# Substitutions in an antibody Fv modelled against a bacterial jacalin-type lectin

## Starting design

The starting design was an antibody Fv set against a bacterial jacalin-type lectin domain-containing protein. All structures and binding changes described here were computed, and none was measured.

Target sequence: MTISLKPIAQAKPSLSVLALDSEGLRVVNKSTGATRAIAFGTKEADVVSILTNLRGKPRNRGVNQECGAGPLGFASWADGLSLQFNKGRFAGWKVDGRSQGANKLTTIDGVGTGSTRTQLNKAYTVKVSQSSLGTEFSAGSLGGLLSGSKPADRVTSLWSGITCFFR

Starting Fv: VH: EVKLVESGGGLVQPGGSLKLSCAASGIDFVSPLESWVRQTPEKRLEWVAYIMPIENLKYYPDTVKGRFTISRDNAKNSLYLQMSSLRSEDTAMYYCARAPSRSSSRLYLDVWGAGTTVTVSS VL: DIQMTQSPSSLSASLGGKVTITCKASQDIDKELAWYQHKPGKGPRLLIQYGSTLRPDIPSRFTGSGSGRDYSFSISNLEPEDIAIYYCLQNYDRPTFGGGTQLEIK

Structure prediction before any mutation:
């Protein structure tokens, strides 16, 4: 698949916003509403370059040798966004809701950390279960944690793709 | 299944105002990309407004910008289009439409109403 | 904005036949193109997304193909219910529609 991103126009911070997506990330042009995918499988250098232009250099980069899925490259930002790379390719993302500003990262549907279970259910068909991670949900390829199972409980973590978990 | 029903169309003089409503009903009202699209008498389709939940973003083409306002009431499952300073070229059948939110990387309008007619004539 | 040039503007074909409609974009749209059917008194119906992906409820006699700037839509085994106006839509940038094709069955 040829990547058809327009980095200059869509990567400028004043013109674009990053959206979370179940199959990667999206760049949304705020003036027009046009979107472009940054799909899983994109080369690490390209993903990091696009995000650096959009939101600044990653706070941390490296390889996490202790992931349950094996060693994963990562890049992380102060607002709790972390990207995972498998063999140099974009493989997953996670948002930690405890970080300042994490709630500003949402899907196109407005779902992110801090969303209530009610808001989550309006956007997606959701399955909730208990796991070693806590109150866990899935919505197709999106996964996450809730603070509990009540309608007012909130998304505390959100992720898609291959992520660094110890189950 | 989701159904969309438009209302509020009618005959109005140039320079007038009109507010269109779109009521959504169905088993699951997914938080969608919601739009107003019009079909002109010449059978051209034109996107005239849409709203995204992310950062409450609203979009209009230059032909209606400053004259039309899209809004949404999630409690009522309703979408609105406030039209002002209407012109004869705004005469059209107006549709509301949505793209259901997805895990998919592609966003397409897959549910449409049957439309409401707006006629701007002296 | 990206211009979509749809051809032909109208066509007439026999029941059971096959028709082909084309859309040409003013730039590469990377298959970000949909095909809609529009009948009087109803809203447009999404038939095909991403150039060639058929919606679940749409019969396989509807097909789409193309890449880059050039896209085609075909209906085989034409039925009376296929009388409609057909539109392409690009969603690569600000959405724009083709001019439409009125299909008649003789």
């Amino acid at each position: 698949m040829t990547i058809s991103l327009k980095p200059i126009a869509q990567a400028k911070p004043s013109l674009s916003v990053l959206a979370l997506d179940s199959e990667g990330l999206r760049v949304v042009n705020k003036s027009t509403g046009a979107t472009r995918a940054i799909a899983f499988g994109t080369k690490e250098a390209d993903v990091v370059s696009i995000l650096t232009n959009l939101r600044g250099k990653p706070r941390n980069r490296g390889v996490n040798q202790e992931c349950g899925a094996g060693p994963l490259g990562f890049a992380s930002w102060a607002d709790g966004l972390s990207l995972q790379f498998n063999k140099g390719r974009f493989a997953g993302w996670k948002v930690d809701g405890r970080s300042q500003g994490a709630n500003k990262l949402t899907t196109i549907d407005g779902v992110g950390t801090g969303s209530t279970r009610t808001q989550l259910n309006k956007a997606y068909t959701v399955k909730v279960s208990q796991s070693s991670l806590g109150t866990e949900f899935s919505a197709g390829s999106l996964g996450g944690l809730l603070s509990g199972s009540k309608p007012a409980d909130r998304v505390t973590s959100l992720w898609s793709g291959i992520t660094c978990f110890f189950r | 299944e989701v159904k969309l029903v438009e209302s509020g169309g009618g005959l109005v003089q140039p320079g007038g105002s009109l507010k269109l409503s779109c009521a959504a009903s169905g088993i699951d009202f997914v938080s969608p990309l919601e739009s107003w699209v019009r079909q002109t008498p010449e059978k051209r389709l034109e996107w005239v407004a849409y709203i995204m939940p992310i950062e409450n973003l609203k979009y209009y083409p230059d032909t209606v910008k400053g004259r039309f306002t899209i809004s949404r009431d999630n409690a009522k499952n309703s979408l609105y289009l406030q039209m002002s300073s209407l012109r004869s070229e705004d005469t059209a059948m107006y549709y509301c439409a949505r793209a259901p939110s997805r895990s998919s990387s592609r966003l397409y309008l897959d549910v449409w109403g049957a439309g409401t007619t707006v006629t701007v004539s002296s | 904005d990206i211009q979509m040039t749809q051809s032909p503007s109208s066509l007439s074909a026999s029941l059971g036949g096959k028709v082909t409609i084309t859309c040409k974009a003013s730039q590469d749209i990377d298959k970000e193109l949909a095909w809609y059917q529009h009948k009087p008194g109803k809203g447009p119906r999404l038939l095909i997304q991403y150039g060639s992906t058929l919606r679940p409820d749409i019969p396989s006699r509807f097909t789409g193909s193309g890449s880059g700037r050039d896209y085609s839509f075909s209906i085989s085994n034409l039925e009376p219910e296929d009388i409609a106006i057909y539109y392409c839509l690009q969603n690569y940038d600000r959405p724009t529609f083709g001019g439409g094709t009125q299909l008649e069955i003789k």

Residues are numbered sequentially along each chain, without an antibody numbering scheme. HC and LC mark the binder's heavy and light chains.

CDR-H2 lay across target V17, A19, I108, D109 and the K30–G33 turn, while CDR-H1 reached target K122 and A123. CDR-H3 made hydrogen bonds to target S22 and R26 and packed against I108. CDR-L3 met target K6, T32 and R36.

## HC L107I + LC D30F

This design was predicted to leave binding essentially unchanged. In CDR-H3, isoleucine kept the leucine's packing against target I108. In CDR-L1, the aspartate had grazed target T2 and S4, whereas phenylalanine rested on K6 and P7. The added packing brought no net benefit, and the starting design remained the running best.

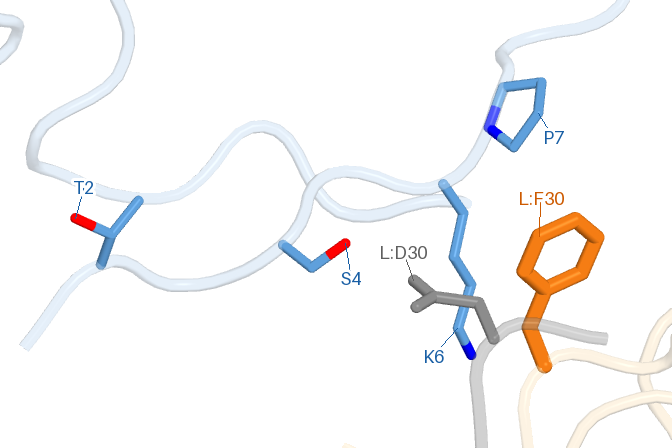
LC D30F with target T2, S4, K6 and P7; in close-ups the old side chain is gray, the new one orange and target residues blue. These views use one predicted model apiece and draw its polar contacts as dashes; a bond that most other predictions lack is treated as absent in the text.

## HC E55Y + HC S101F

These substitutions were predicted to weaken binding greatly. HC E55 in CDR-H2 had packed against target V17, and HC S101 in CDR-H3 had only brushed D109. The variant could not be placed reliably. Either aromatic ring may have crowded the interface, and neither was kept.

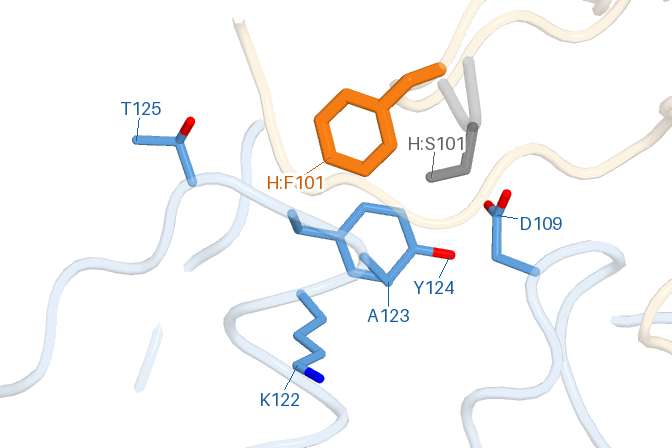
HC S101F with target D109 and K122–T125.

## HC P53A + LC R94S

This pair was predicted to strengthen binding and became the running best. Alanine retained the CDR-H2 proline's contact with target D109, while serine in CDR-L3 gave up most of the arginine's packing on target T32. HC F29 gained packing on target Y124, HC V30 traded packing on A123 for a backbone hydrogen bond with K122, and HC Y59 bonded to the N29 backbone. Smaller residues may have let the Fv settle differently, but their contributions were not separated.

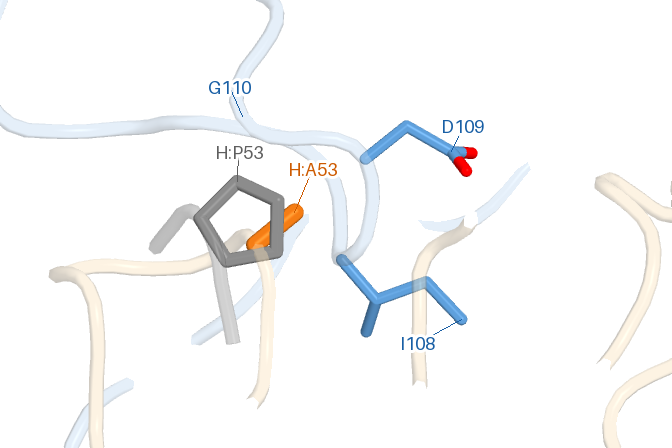
HC P53A with target I108, D109 and G110.

## HC S103T

No appreciable change in binding was predicted. In the running best, this CDR-H3 serine had no persistent target contact, and threonine made none either, which may explain the tolerance. Elsewhere, HC L107 gained packing on target T35, while the contacts of HC F29 with Y124 and of the HC I54 backbone with I108 were lost. Serine was retained.

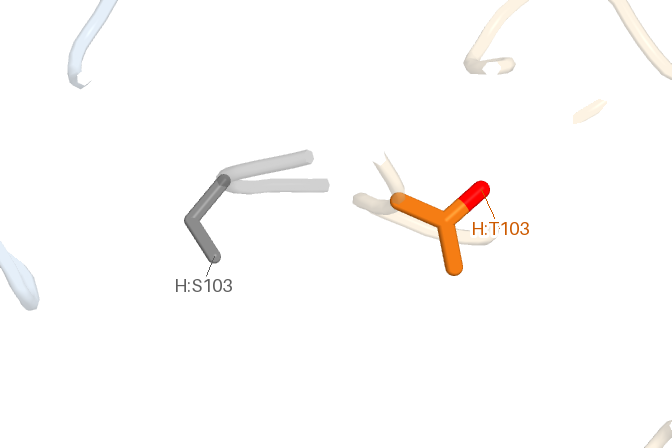
HC S103T, with the old binder laid onto the new pose and no target residue near enough to draw.

## HC P32M

Methionine was predicted to weaken binding severely and was rejected. The CDR-H1 proline had sat against target I108 and D109, but the variant had no dependable pose. Proline is compact and restrains the backbone, so a long, flexible replacement may have disturbed both the fit and the loop's shape.

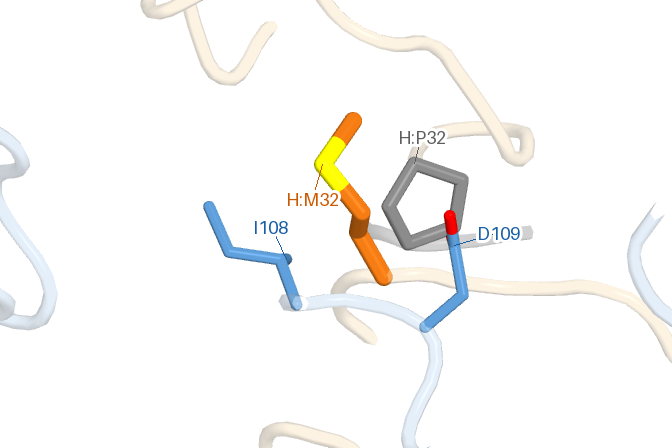
HC P32M with target I108 and D109.

## HC I54V + HC Y59K

A large loss of binding was predicted for this CDR-H2 pair, which was dropped. HC I54 had packed against target V17, A19 and I108, and HC Y59 had covered K30–G33 while bonding to the N29 backbone. No reliable complex emerged. Valine offers less hydrophobic surface, and lysine would replace a flat ring with a positive charge near target K30; either could have been responsible.

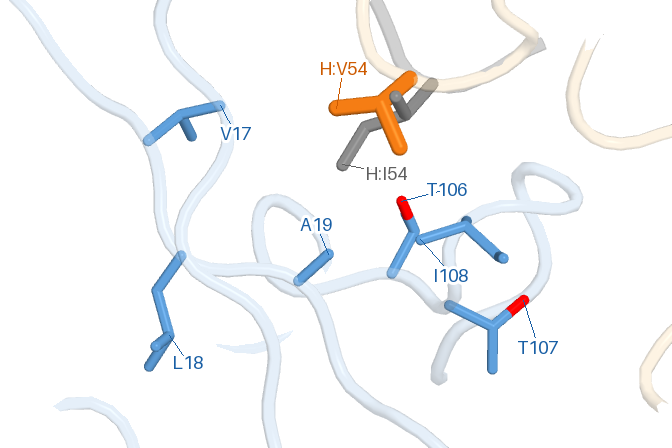
HC I54V with target V17–A19 and T106–I108.

## HC P32F + HC S105N

This design was predicted to weaken binding sharply and was discarded. It removed the proline beside target I108 and D109 and altered a CDR-H3 serine whose backbone bonded to target R26. Its placement was uncertain. The result resembled that of HC P32M, so losing proline may have sufficed, although asparagine's effect remained unknown.

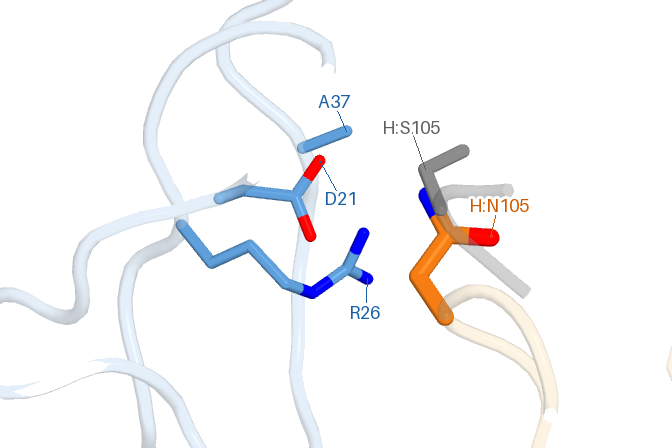
HC S105N with target D21, R26 and A37.

## HC S103T + LC N91D

Predicted binding stayed about level. Neither original residue had a lasting target contact. Threonine now hydrogen-bonded to target S22 and packed on S22 and Y124, while the CDR-L3 aspartate skimmed A34. HC L57 also met target K30, and LC D30 formed a salt bridge with K6. These gains may have been offset by losing the same HC F29 and HC I54 contacts as with HC S103T alone. The running best stood.

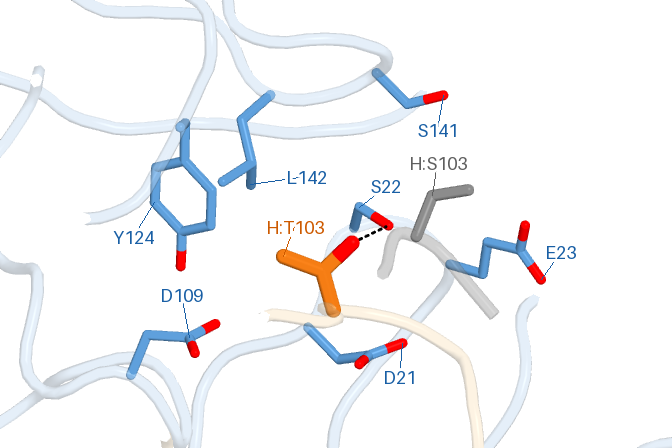
HC S103T with target residues including S22, D109 and Y124.

## LC S94N

Asparagine was predicted to make little difference to binding and was not adopted. It restored the packing on target T32 that serine had largely given up, suggesting that this CDR-L3 contact contributed little.

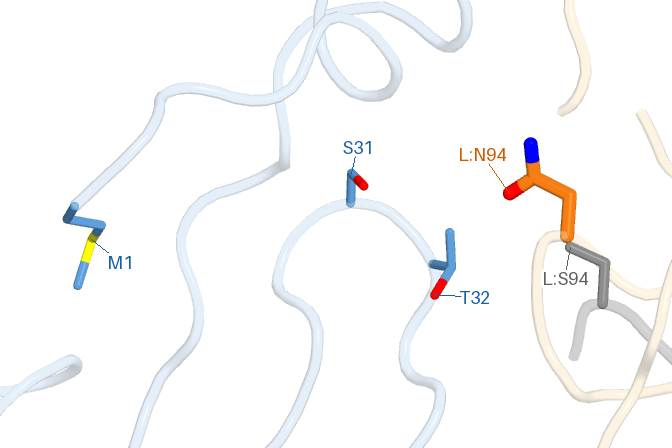
LC S94N with target M1, S31 and T32.

## HC L57W + HC Y59T

Together, these CDR-H2 substitutions were predicted to weaken binding. Leucine had only grazed target V28, and tryptophan packed on K30 instead. Threonine bonded to the target backbone at K30 rather than N29, but of the turn covered by tyrosine it packed only on S31. HC I54 lost its packing on target V17 and I108, and HC E55 lost V17. Reduced hydrophobic contact plausibly explained the decline, and both were rejected.

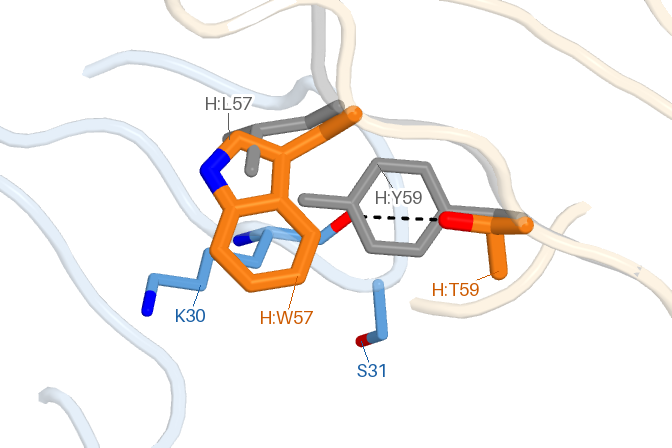
HC Y59T + HC L57W with target K30 and S31, the old binder laid onto the new pose.

## HC L57V

Valine was also predicted to weaken binding, so leucine stayed. Like tryptophan, it exchanged slight contact with target V28 for packing on K30. Despite gains elsewhere at target G33 and T35, hydrogen bonds from HC Y59 to N29 and HC S104 to R26 disappeared, as did HC F29 packing on Y124. Leucine may have mattered mainly by positioning its neighbours.

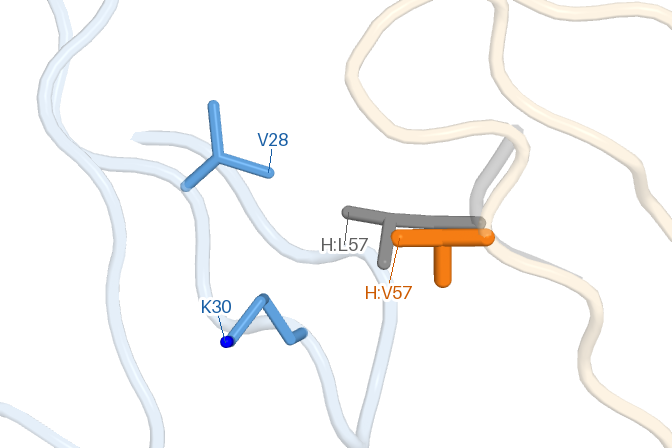
HC L57V with target V28 and K30.

## LC Y92S

This substitution was predicted to weaken binding drastically and was set aside. The CDR-L3 tyrosine had only light contact with target A34 and R36 in the running best, yet the serine variant could not be positioned with confidence. Those contacts did not explain so large an effect; the ring may have supported the binder's own loops.

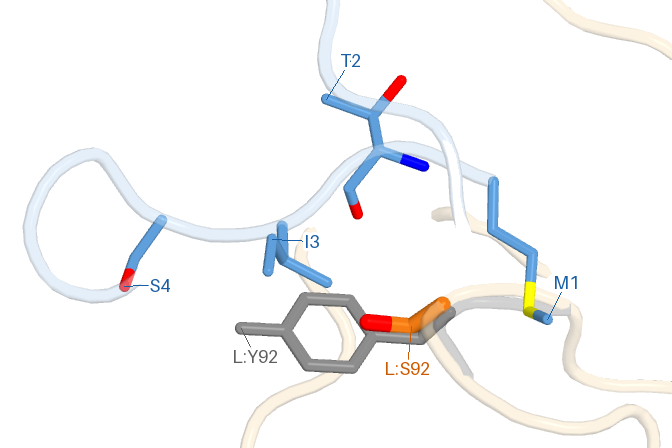
LC Y92S with target M1–S4, the variant laid onto the earlier design's pose.

## HC E55K

The charge reversal was predicted to strengthen binding, giving a new running best. Lysine preserved glutamate's packing against target V17 and added a hydrogen bond to the K104 backbone, while LC S94 gained packing on target T32. A slender chain ending in an amine probably suited this site because it could lie along valine and still donate to a backbone carbonyl.

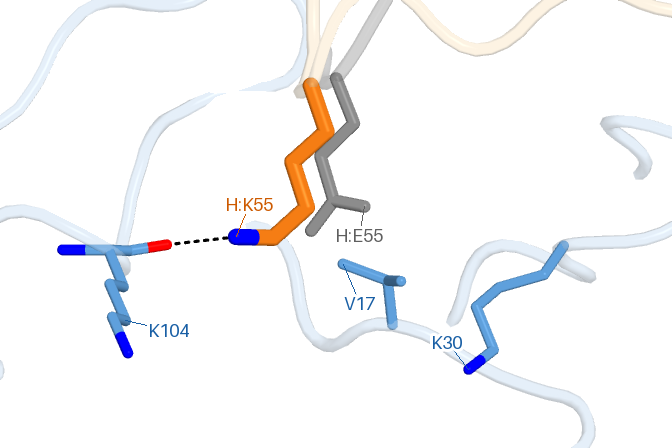
HC E55K with target V17, K30 and K104.

## HC Y50M + HC P100T

Stronger binding was predicted for this pair, which was carried forward as the running best. The CDR-H2 tyrosine had packed on target T32 and G33 and bonded to the T32 backbone, whereas methionine merely brushed T32. Neither proline nor threonine at HC 100 in CDR-H3 held a target contact. The backbone of framework residue HC N74 gained a hydrogen bond to target K122, and LC S94 lost its T32 packing. The local contacts did not explain the gain, which may have reflected a repositioning of the Fv by either substitution.

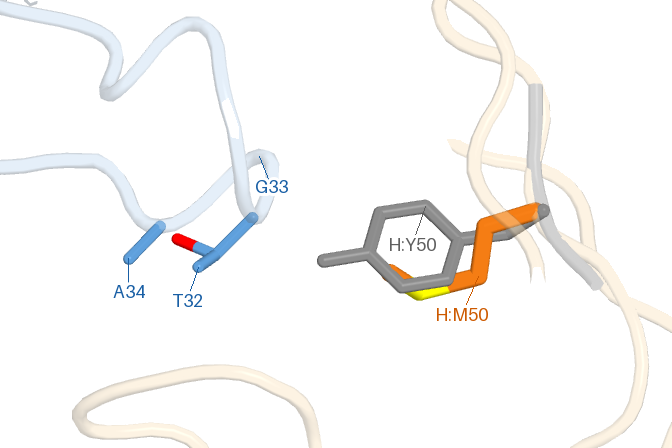
HC Y50M with target T32, G33 and A34.

## HC R106G

Glycine was predicted to have little effect on binding. The CDR-H3 arginine had packed on target T35 and bonded to its backbone, but lay near the like-charged R36. Glycine made only glancing contact with target R26 and T35. Relief of repulsion may have balanced the lost interactions, and arginine was retained.

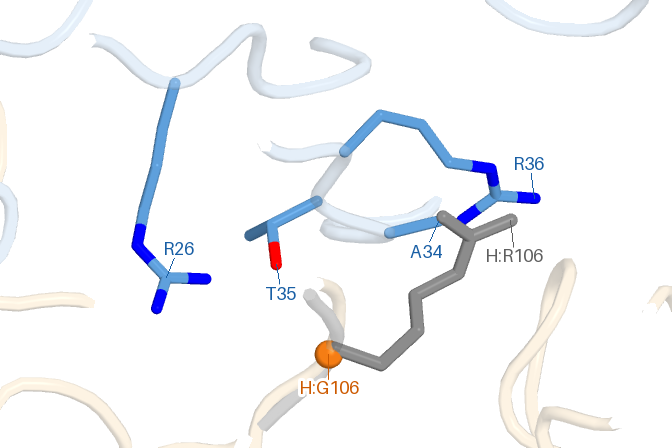
HC R106G with target R26 and A34–R36.

## HC L107W + LC Y50Q

This combination was predicted to weaken binding greatly and was not kept. Tryptophan packed against target T35 and I108, as leucine had, and neither residue at LC 50 in CDR-L2 consistently reached the target. The bond from HC N74 to target K122 was lost. Tryptophan may have been too bulky for a site that had accepted isoleucine, although an indirect effect of glutamine could not be excluded.

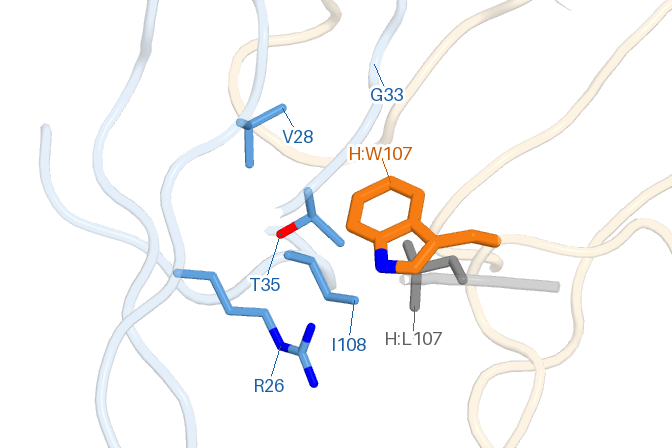
HC L107W with target R26, V28, G33, T35 and I108.

## HC P32Y

Tyrosine was predicted to weaken binding severely, leaving the running best in place. It extended proline's contact with target I108 to D109, and HC F29 gained packing on target K122, but the HC N74 bond to K122 was lost. As with methionine and phenylalanine, the likely cost was added bulk or a less constrained CDR-H1.

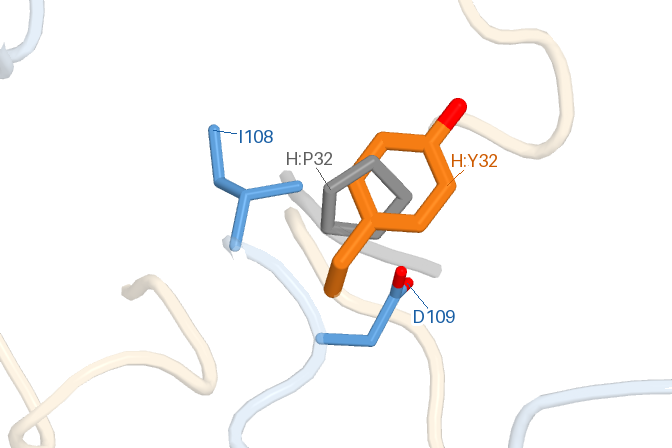
HC P32Y with target I108 and D109.

## Overall best design

The best design carried HC Y50M + HC P53A + HC E55K + HC P100T + LC R94S. It was predicted to bind far more strongly than the starting design, with a confidently modelled interface.

Final Fv: VH: EVKLVESGGGLVQPGGSLKLSCAASGIDFVSPLESWVRQTPEKRLEWVAMIMAIKNLKYYPDTVKGRFTISRDNAKNSLYLQMSSLRSEDTAMYYCARATSRSSSRLYLDVWGAGTTVTVSS VL: DIQMTQSPSSLSASLGGKVTITCKASQDIDKELAWYQHKPGKGPRLLIQYGSTLRPDIPSRFTGSGSGRDYSFSISNLEPEDIAIYYCLQNYDSPTFGGGTQLEIK

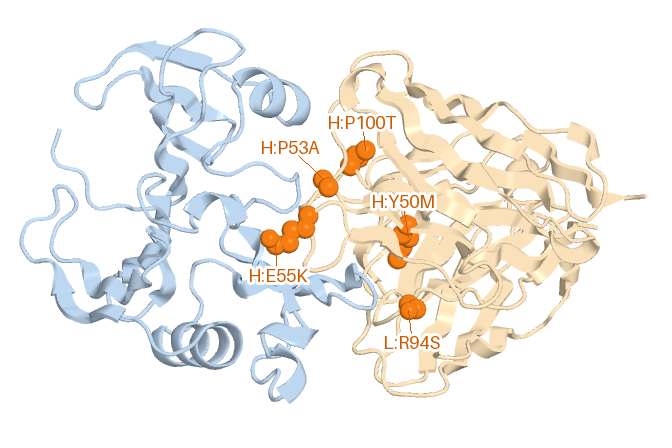
The final complex, with the target pale blue, the binder pale orange and side chains differing from the start as orange spheres.

## What the predictions favored

The predictions favored a largely heavy-chain interface, with compact nonpolar side chains around target V17, A19 and I108, supplied by HC P32, HC I54 and HC L107. Lysine at HC 55 reached past target V17 to the K104 backbone. The target K30–G33 turn was covered by aromatic HC Y59, supported by HC M52 and LC D93.

Backbone hydrogen bonds held CDR-H3 against target R26, T35 and A37, and HC R102 paired its positive charge with target D109. HC F29, HC V30 and HC N74 engaged target K122–T125. Most of these roles were inferred from the modelled complex without individual tests.

The clearest changes to avoid were larger replacements for HC P32, valine at HC 57 and serine at LC 92. Shrinking HC I54, replacing HC Y59 and placing aromatics at HC 55, 57, 101 or 107 were also disfavored, though only in pairs. Extra contacts at LC 30, LC 94 and HC 103 brought no predicted benefit, suggesting that this target rewarded a well-seated core more than added contact at its edges.